# Reshaping a minibinder against a YpoC-like domain

The target is a YpoC-like domain-containing protein from Bacillaceae. The surface our binder covers is mostly helical, with aromatic and aliphatic side chains lying beside charged and polar ones. The binder, 74 residues long, meets it mainly through its third and fourth helices.

Target sequence: MDITVPRELKHPLFFPDVNLKGIGREGEGIFFFPELLYYTEHSGLAPWLNSENEIPKLADKWKRIKDELVSLLKKRNIDIGLQMLKGIEIYFTLLFWSNEKPVQLFEWEKEVKLLDCKPINLVERLGFIVAKYHTYPAFIQLSELFTEQQKHYARKITIEKYKQK

Starting binder: MADISFEELEEIFVEQLREQGVEDPEEYEEEFRELADNPQFRKQMKKMAEFGLKHGILDVEDFILMLEMFRDRR

In silico complex, binder last:
């Protein structure tokens, strides 16, 4: 399956080549695969609308990536960039899906300002992480954003369940 | 026990600037002091230092990158 990256997902770190060729059915090695299919009308699935079932899976993925990053950081002269990009992908997904929206990478700084369920100072903090993603300080910030996002999501779900009574 | 006060963190930073031979260390020291009243700077520097000391991950360049984050706030 061959797909051109849609405008909503254009970002040089995640899609340096916008012409994706030979994509498998499960999107092996493709960042933001659910959004890629959705924005290009190859699928009608909207997992961000099923956030209560999907968010725990994202948390499990982050736990595994975080453990790997800590191990890599303890090793001298090991580049953490690839694993950081995987972590940043999971964070963007957690952020937008916590707000029942598909990920939008194009001008994401503007898009995240519209989200209600998010950490404080997000644009500044996530901008640093993206700009310096090879670095230990970026890993610390990413870890903090994950913790804060999970707390905001948990609070949001608790409030929503109260309103359903 | 990685419960470091922010003032102890400043002392560690200043010591590392000198030990590593960082060029113009006084400029970084001044910038650190200018940011000392920023609650997010204090929190994030402390978290980075405590985690790094626990796991053996911290370098003076990490402090400098965090300063740059707060310098470029726009």
């Amino acid at each position: 399956m061959d797909i051109t990256v849609p405008r909503e997902l254009k970002h040089p770190l995640f899609f340096p080549d916008v012409n994706l060729k030979g994509i498998g059915r499960e999107g092996e090695g493709i960042f933001f695969f659910p959004e890629l299919l959705y924005y290009t009308e190859h699928s009608g699935l909207a997992p961000w609308l099923n956030s209560e079932n999907e968010i725990p899976k994202l948390a499990d993925k982050w736990k595994r990536i975080k453990d790997e990053l800590v191990s890599l950081l303890k090793k001298r002269n090991i580049d953490i960039g690839l694993q950081m990009l995987k972590g940043i992908e999971i964070y963007f997904t957690l952020l937008f899906w916590s707000n029942e929206k598909p990920v939008q990478l194009f001008e994401w700084e503007k898009e995240v300002k519209l989200l209600d369920c998010k950490p404080i100072n997000l644009v500044e903090r996530l901008g640093f992480i993206v700009a310096k993603y090879h670095t230990y300080p970026a890993f610390i910030q990413l870890s903090e954003l994950f913790t804060e996002q999970q707390k905001h999501y948990a609070r949001k779900i608790t409030i929503e369940k109260y309103k359903q009574k | 026990m990685a419960d470091i006060s922010f003032e102890e963190l400043e002392e560690i930073f200043v010591e590392q600037l000198r030990e590593q031979g960082v060029e113009d260390p006084e400029e970084y020291e001044e910038e650190f002091r200018e940011l000392a009243d920023n609650p997010q700077f204090r929190k994030q520097m402390k978290k980075m230092a405590e985690f790094g000391l626990k796991h053996g991950i911290l370098d003076v360049e990490d402090f400098i990158l965090m300063l740059e984050m707060f310098r470029d706030r726009r």

All structures and binding outcomes here are computed, and none has been measured. Mutations always belong to the binder, and each design is compared with the template, the best design so far.

## F51R/M69V

F51 rests on target V70, Y136, F139 and I140, and M69 on target R125, F128 and Q141. Does F51R/M69V improve binding?

No, it is predicted to bind worse, and no reliable pose emerges. A charge on a hydrophobic patch and a shorter side chain at 69 could each be responsible.

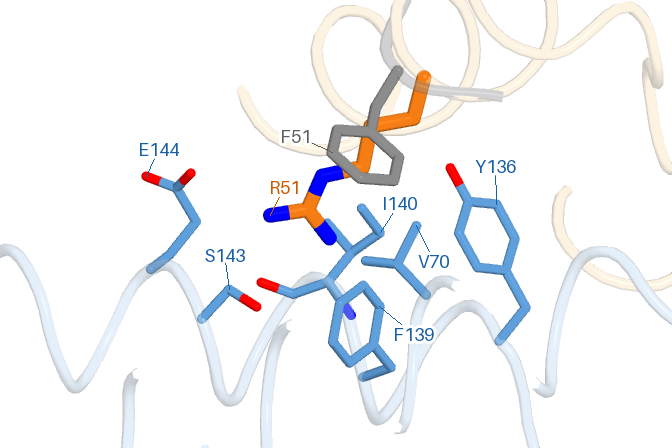
F51R, laid onto the earlier pose near target V70, Y136, F139 and I140, with the old side chain gray, the new one orange and target residues blue. Each close-up shows one of several predicted models, with close polar atoms joined by dashes; the text follows the consensus of the predictions, so the two can differ.

## H55F/D62N

H55 lies against target K74, and D62 against target Y136 and P137. Should we expect H55F/D62N to leave binding intact, or change it?

Expect a change for the worse. Each mutation alters polarity or charge, but the model cannot place this binder confidently, so the cause stays open.

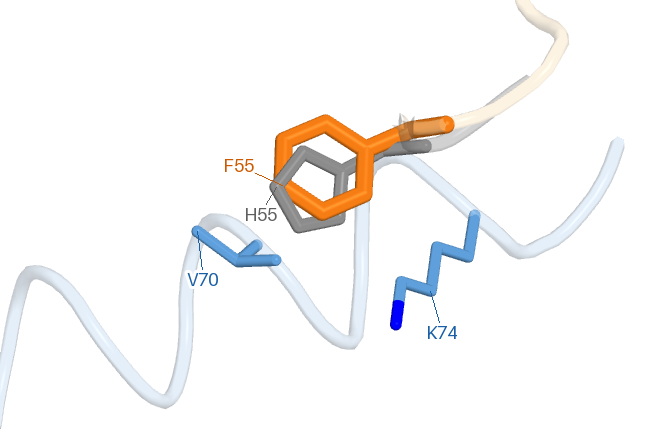
H55F, laid onto the earlier pose beside target V70 and K74.

## H55N/R73L

H55 leans on target K74, while R73 only grazes target N121. Would H55N/R73L hurt binding?

No, it is predicted to help greatly, and this becomes the template. N55 hydrogen-bonds to target K74, and the binder's L73 settles against target N121 and E124. A small amide suits a lysine partner and leucine adds packing, so either may contribute.

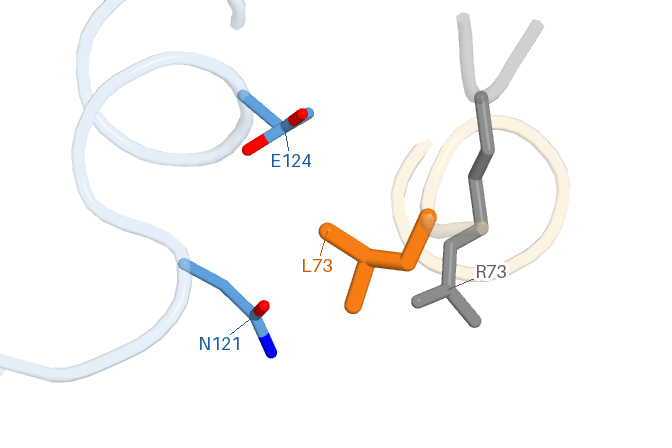
R73L beside target N121 and E124.

## Q44F/K47Y

Q44 hydrogen-bonds to target Q141 and touches target E144, with which K47 forms a salt bridge. Can you say whether Q44F/K47Y is favourable?

It is strongly unfavourable in the prediction. F44 contacts target Q141 and E144, and Y47 target I140, but the hydrogen bond and salt bridge are gone. Ring packing seems a poor exchange beside an acidic residue.

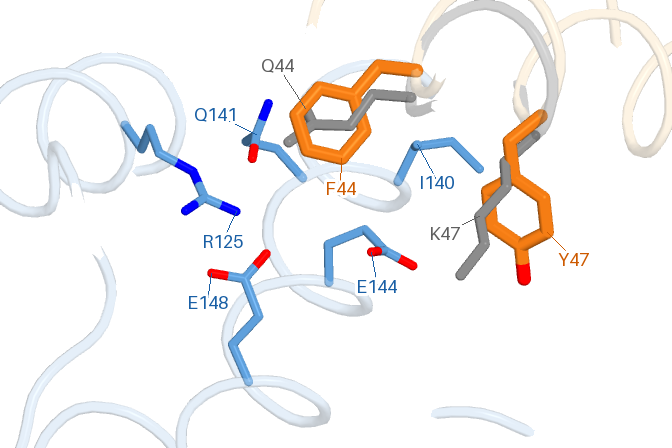
Q44F/K47Y near target I140, Q141 and E144.

## K43R/M69F

K43 forms a salt bridge with target E144, and M69 touches target R125, F128 and Q141. Does K43R/M69F strengthen binding?

Yes, predicted binding improves, and both mutations join the template. R43 bridges to target E144 and E148, while F69 lies against target E124, R125 and F128. Arginine's broad charged tip and phenylalanine's flat ring plausibly outweigh some lost packing at K47.

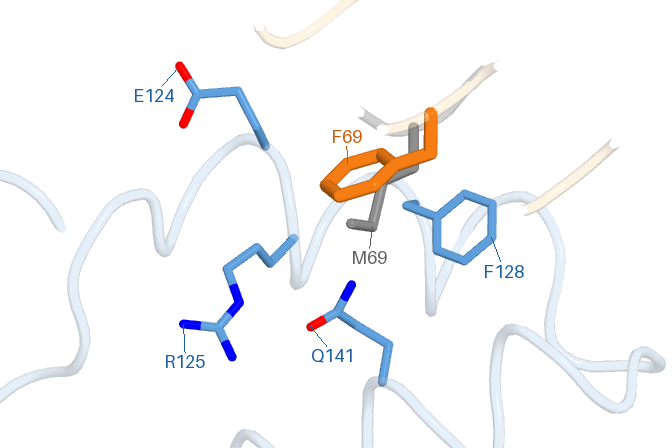
M69F among target E124, R125, F128 and Q141.

## G52M/D62M

G52 makes a backbone hydrogen bond to target Y136, which D62 also touches, along with target P137. Will G52M/D62M preserve binding, or alter it?

Predicted binding becomes far worse, with no dependable pose. Glycine lets a helix approach closely, so methionine may crowd the target's tyrosine, though losing D62 could matter as much.

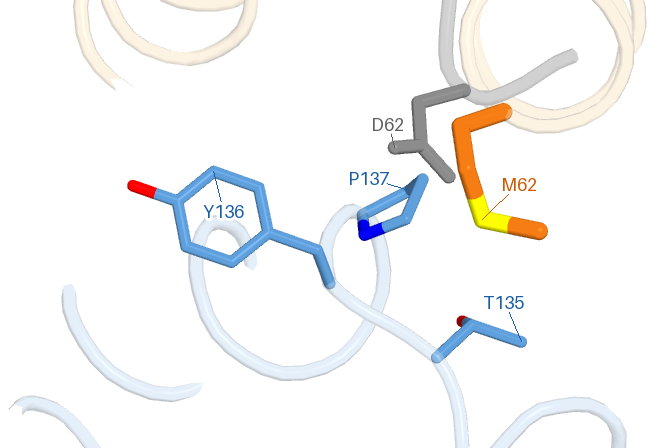
D62M near target T135, Y136 and P137.

## F51Y/N55E

In this template F51 touches target V70 and Y136, and N55 touches target K74. Would F51Y/N55E weaken the grip?

Yes, it is predicted to. Y51 keeps target Y136 but leaves V70, and E55 contacts target K74 without a salt bridge. The added hydroxyl may suit the hydrophobic patch poorly, and opposite charges are no guarantee of pairing.

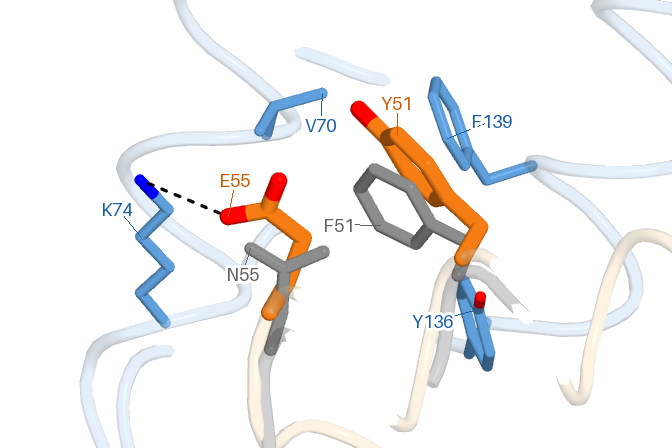
F51Y/N55E near target V70, K74, Y136 and F139.

## Q44Y/M66E

Q44 hydrogen-bonds to target Q141, and M66 covers target P137 and I140. Is Q44Y/M66E a favourable change?

No, the prediction is unfavourable. Y44 hydrogen-bonds to target R125 and E66 to target Q141, but position 66 leaves target I140 and the binder's L73 leaves target N121. The new bonds may not repay placing a charge against nonpolar surface.

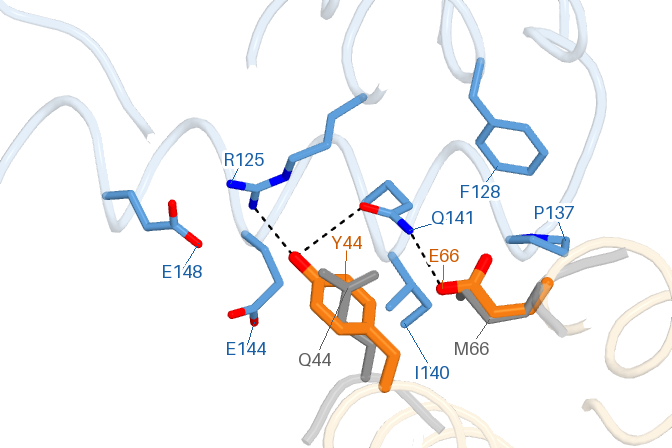
Q44Y/M66E near target R125, P137, I140 and Q141.

## I57V/L73T

The binder's loop residue I57 sits on target L73 and Y136, and its own L73 on target N121 and E124. Does I57V/L73T improve binding?

No, it is predicted to be much worse. V57 keeps the same partners, while T73 reaches only target E124. Both side chains shrink, which probably loosens packing.

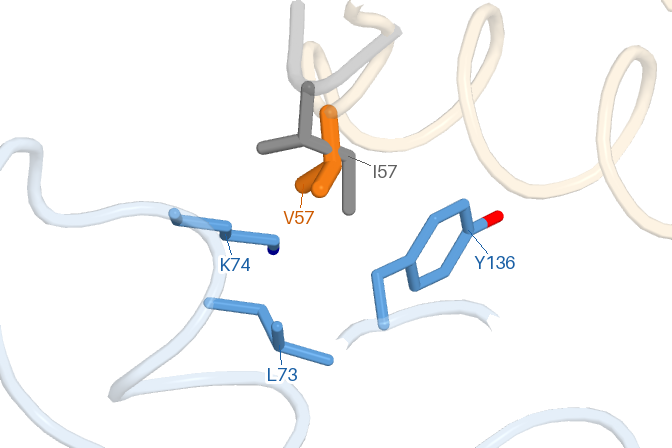
I57V beside target L73, K74 and Y136.

## M48D/N55Q

M48 lies across target Y136, P137 and I140, with a backbone hydrogen bond to Y136, and N55 meets target K74. Should binding stay the same with M48D/N55Q, or shift?

The prediction shifts sharply downward. Q55 hydrogen-bonds to target K74. D48 keeps the backbone bond but packs only against target I140, with its charge near target E144, and R43 loses its bridge to that glutamate. An acid on this hydrophobic patch is the likelier culprit.

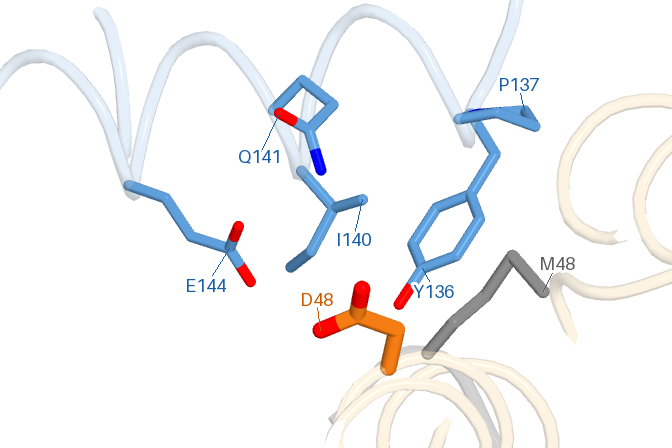
M48D near target Y136, P137, I140 and E144.

## Q44E/F69H

Q44 meets target Q141 and E144, and F69 spans target E124, R125 and F128. Would Q44E/F69H do harm?

Yes, a great deal in the model. E44 gains a salt bridge to target R125 but sits near the like charge of target E144, and H69 retains only target F128. Repulsion and thinner packing may together outweigh the new bridge.

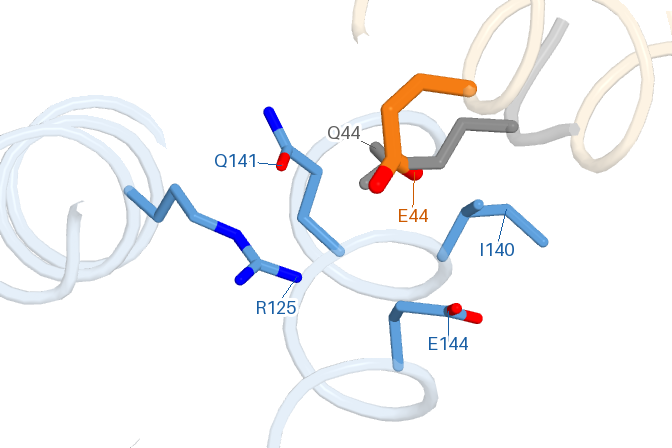
Q44E near target R125, Q141 and E144.

## F51Y/D62E

F51 contacts target V70 and Y136, and D62 target Y136 and P137. Could you call F51Y/D62E favourable?

No, it is predicted to be very unfavourable. Y51 actually extends to target F139 and I140 and adds a backbone bond to Y136, while E62 keeps its partners. But I57 loses target L73 and Y136, so the larger side chains may displace the loop.

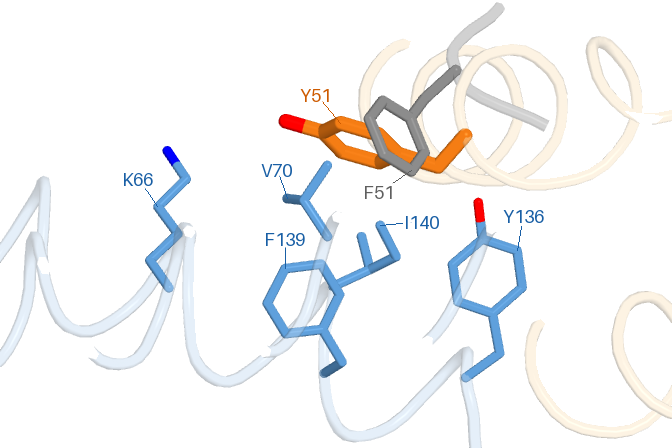
F51Y among target V70, Y136, F139 and I140.

## R43Q/K47F

R43 forms salt bridges with target E144 and E148, and K47 with target E144. Does R43Q/K47F tighten binding?

No, predicted binding falls steeply. Q43 offers a hydrogen bond to target E144, and F47 turns to target I140. The target's glutamates lose these positive partners, which probably explains the fall.

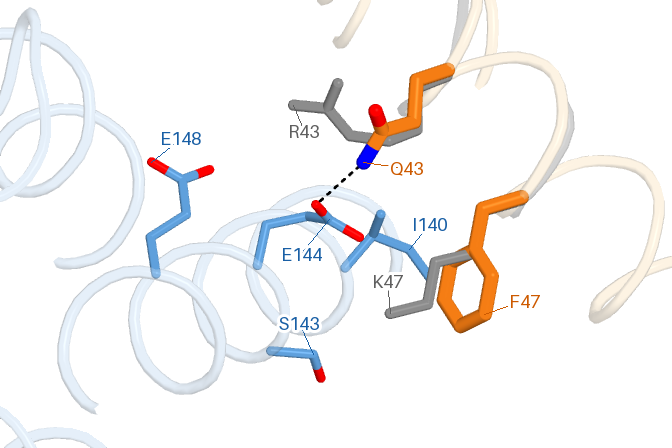
R43Q/K47F near target I140, E144 and E148.

## Q40W/D62L

Q40 only brushes target I120, R125 and E148, while D62 rests on target Y136 and P137. Should we expect Q40W/D62L to make a difference?

Yes, a large predicted loss, and the pose becomes uncertain. Contacts cannot explain it, though every replacement of D62 so far has come in a poorer design.

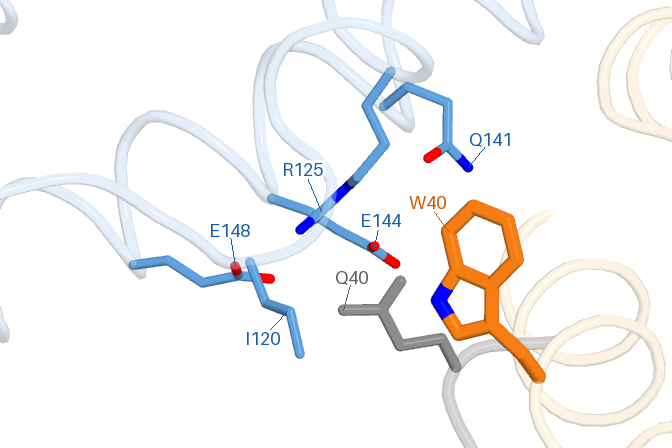
Q40W near target I120, R125 and E148.

## I57L/L73F

I57 touches target L73 and Y136, and the binder's L73 touches target N121 and E124. Would I57L/L73F hurt?

Yes, badly, the model predicts. Both new residues keep the old partners, and K47 and F51 even gain contacts. The contacts do not account for this result; exact side-chain shape may matter.

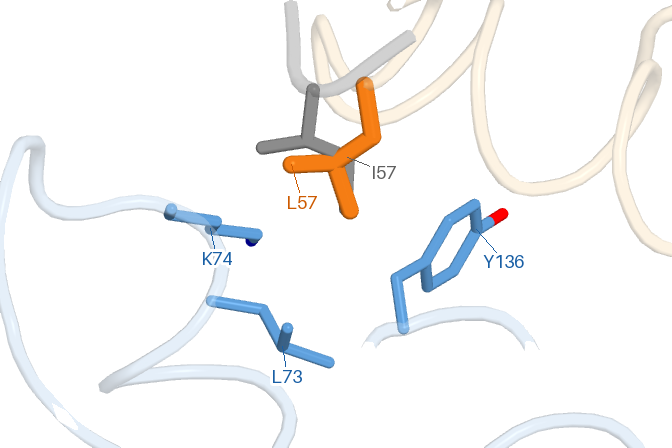
I57L beside target L73, K74 and Y136.

## Q40M/F69Y

Q40 skims target I120, R125 and E148, and F69 lies on target E124, R125 and F128. Is Q40M/F69Y a change for the better?

No, it is computed to be far worse. M40 finds no lasting partner, Y69 holds only target F128, and Q44, M66 and the binder's L73 each lose contact. The hydroxyl may force the ring out of position.

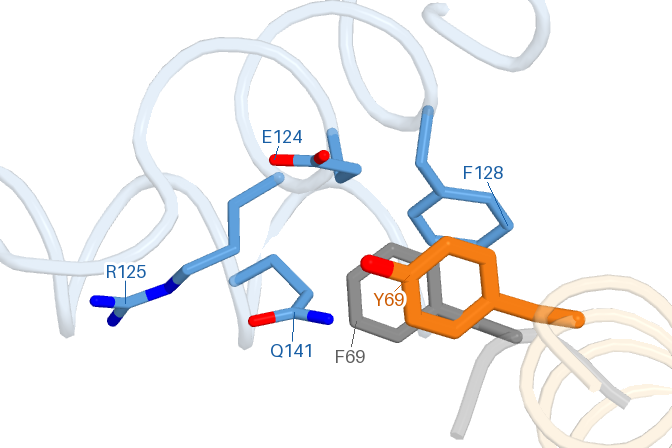
F69Y among target E124, R125, F128 and Q141.

## Q40E/Q44V

Q40 makes only glancing contact, whereas Q44 hydrogen-bonds to target Q141 and touches target E144. Does Q40E/Q44V improve binding?

Yes, in the prediction, and it becomes the template. The new residues hardly explain why: E40 sits near the like charge of target E148, and V44 scarcely reaches target I140 and Q141. However, K47 gains packing on target E144, F51 on target F139 and M66 on target Q141. Perhaps a small residue at 44 lets its neighbours settle.

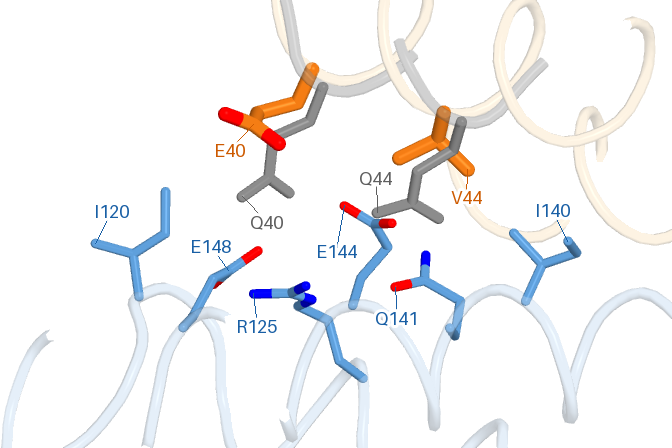
Q40E/Q44V near target I140, Q141, E144 and E148.

## G56E/F69Q

G56, in the loop, lightly touches target R76, and F69 covers target E124, R125 and F128. Will G56E/F69Q leave binding as it is?

No, it is predicted to worsen greatly. E56 finds no stable partner. Q69 keeps target F128 and hydrogen-bonds to target Q141, but leaves E124 and R125, and the binder's L73 slips off target N121. Losing the ring or the flexible glycine could be responsible.

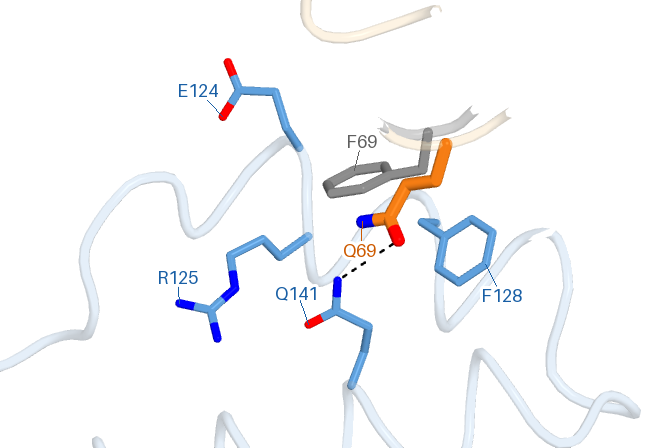
F69Q among target E124, R125, F128 and Q141.

## D62E/M66K

D62 touches target Y136 and P137, and M66 target P137, I140 and Q141. Would D62E/M66K damage binding?

Yes, severely in the prediction, and no trustworthy pose remains. Lysine's charge may suit the nonpolar surface poorly, and glutamate may be too long at 62.

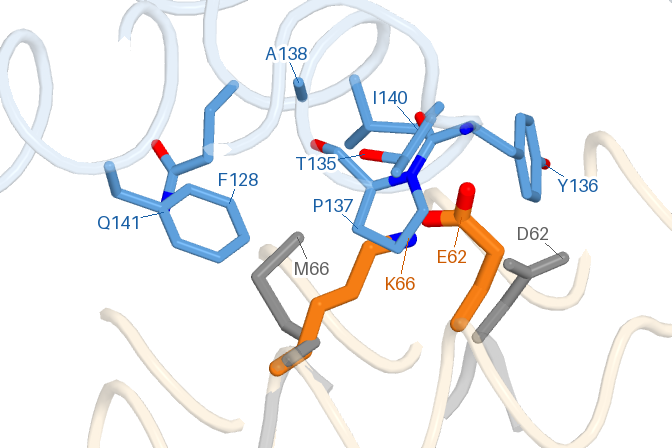
D62E/M66K, laid onto the earlier pose near target Y136, P137, I140 and Q141.

## What this target asks of a binder

The best design carries Q40E/K43R/Q44V/H55N/M69F/R73L. It is predicted to bind far better than the start, with a confidently modelled interface.

Final binder: MADISFEELEEIFVEQLREQGVEDPEEYEEEFRELADNPEFRRVMKKMAEFGLKNGILDVEDFILMLEFFRDLR

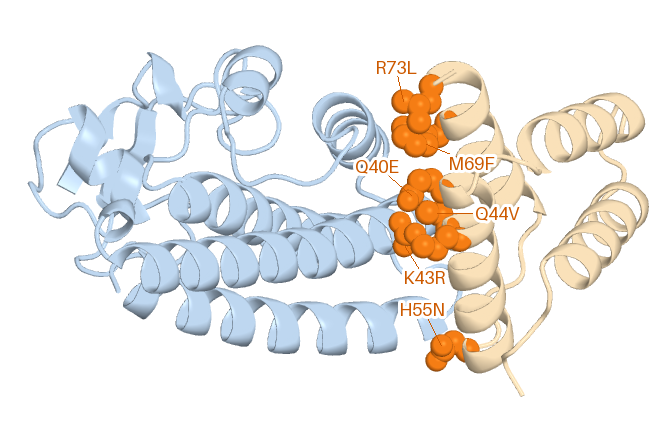
The whole final complex, with the target pale blue, the binder pale orange and side chains that differ from the start as orange spheres.

Mutations came in pairs, so single-position preferences are inferences. The predictions favour a hydrophobic centre of M48, F51, I57, L65 and M66 around target Y136, P137 and I140, with glycine at 52 and the short aspartate at 62. Along the fourth helix they favour phenylalanine at 69, against target E124, R125 and F128, and leucine at 73, against target N121 and E124.

Around that centre, they favour positive R43 and K47 facing the target's E144 and E148, a small amide at 55 beside target K74, and compact valine at 44, which arrives together with glutamate at 40.

They disfavour charges at 48, 51 or 66, tyrosine at 51 or 69, aromatic rings at 44 or 47, and stripping the positive charges from 43 and 47. Even conservative swaps at 57 and 62 appear only in poorer designs, and a new hydrogen bond or salt bridge often fails to make up for lost packing.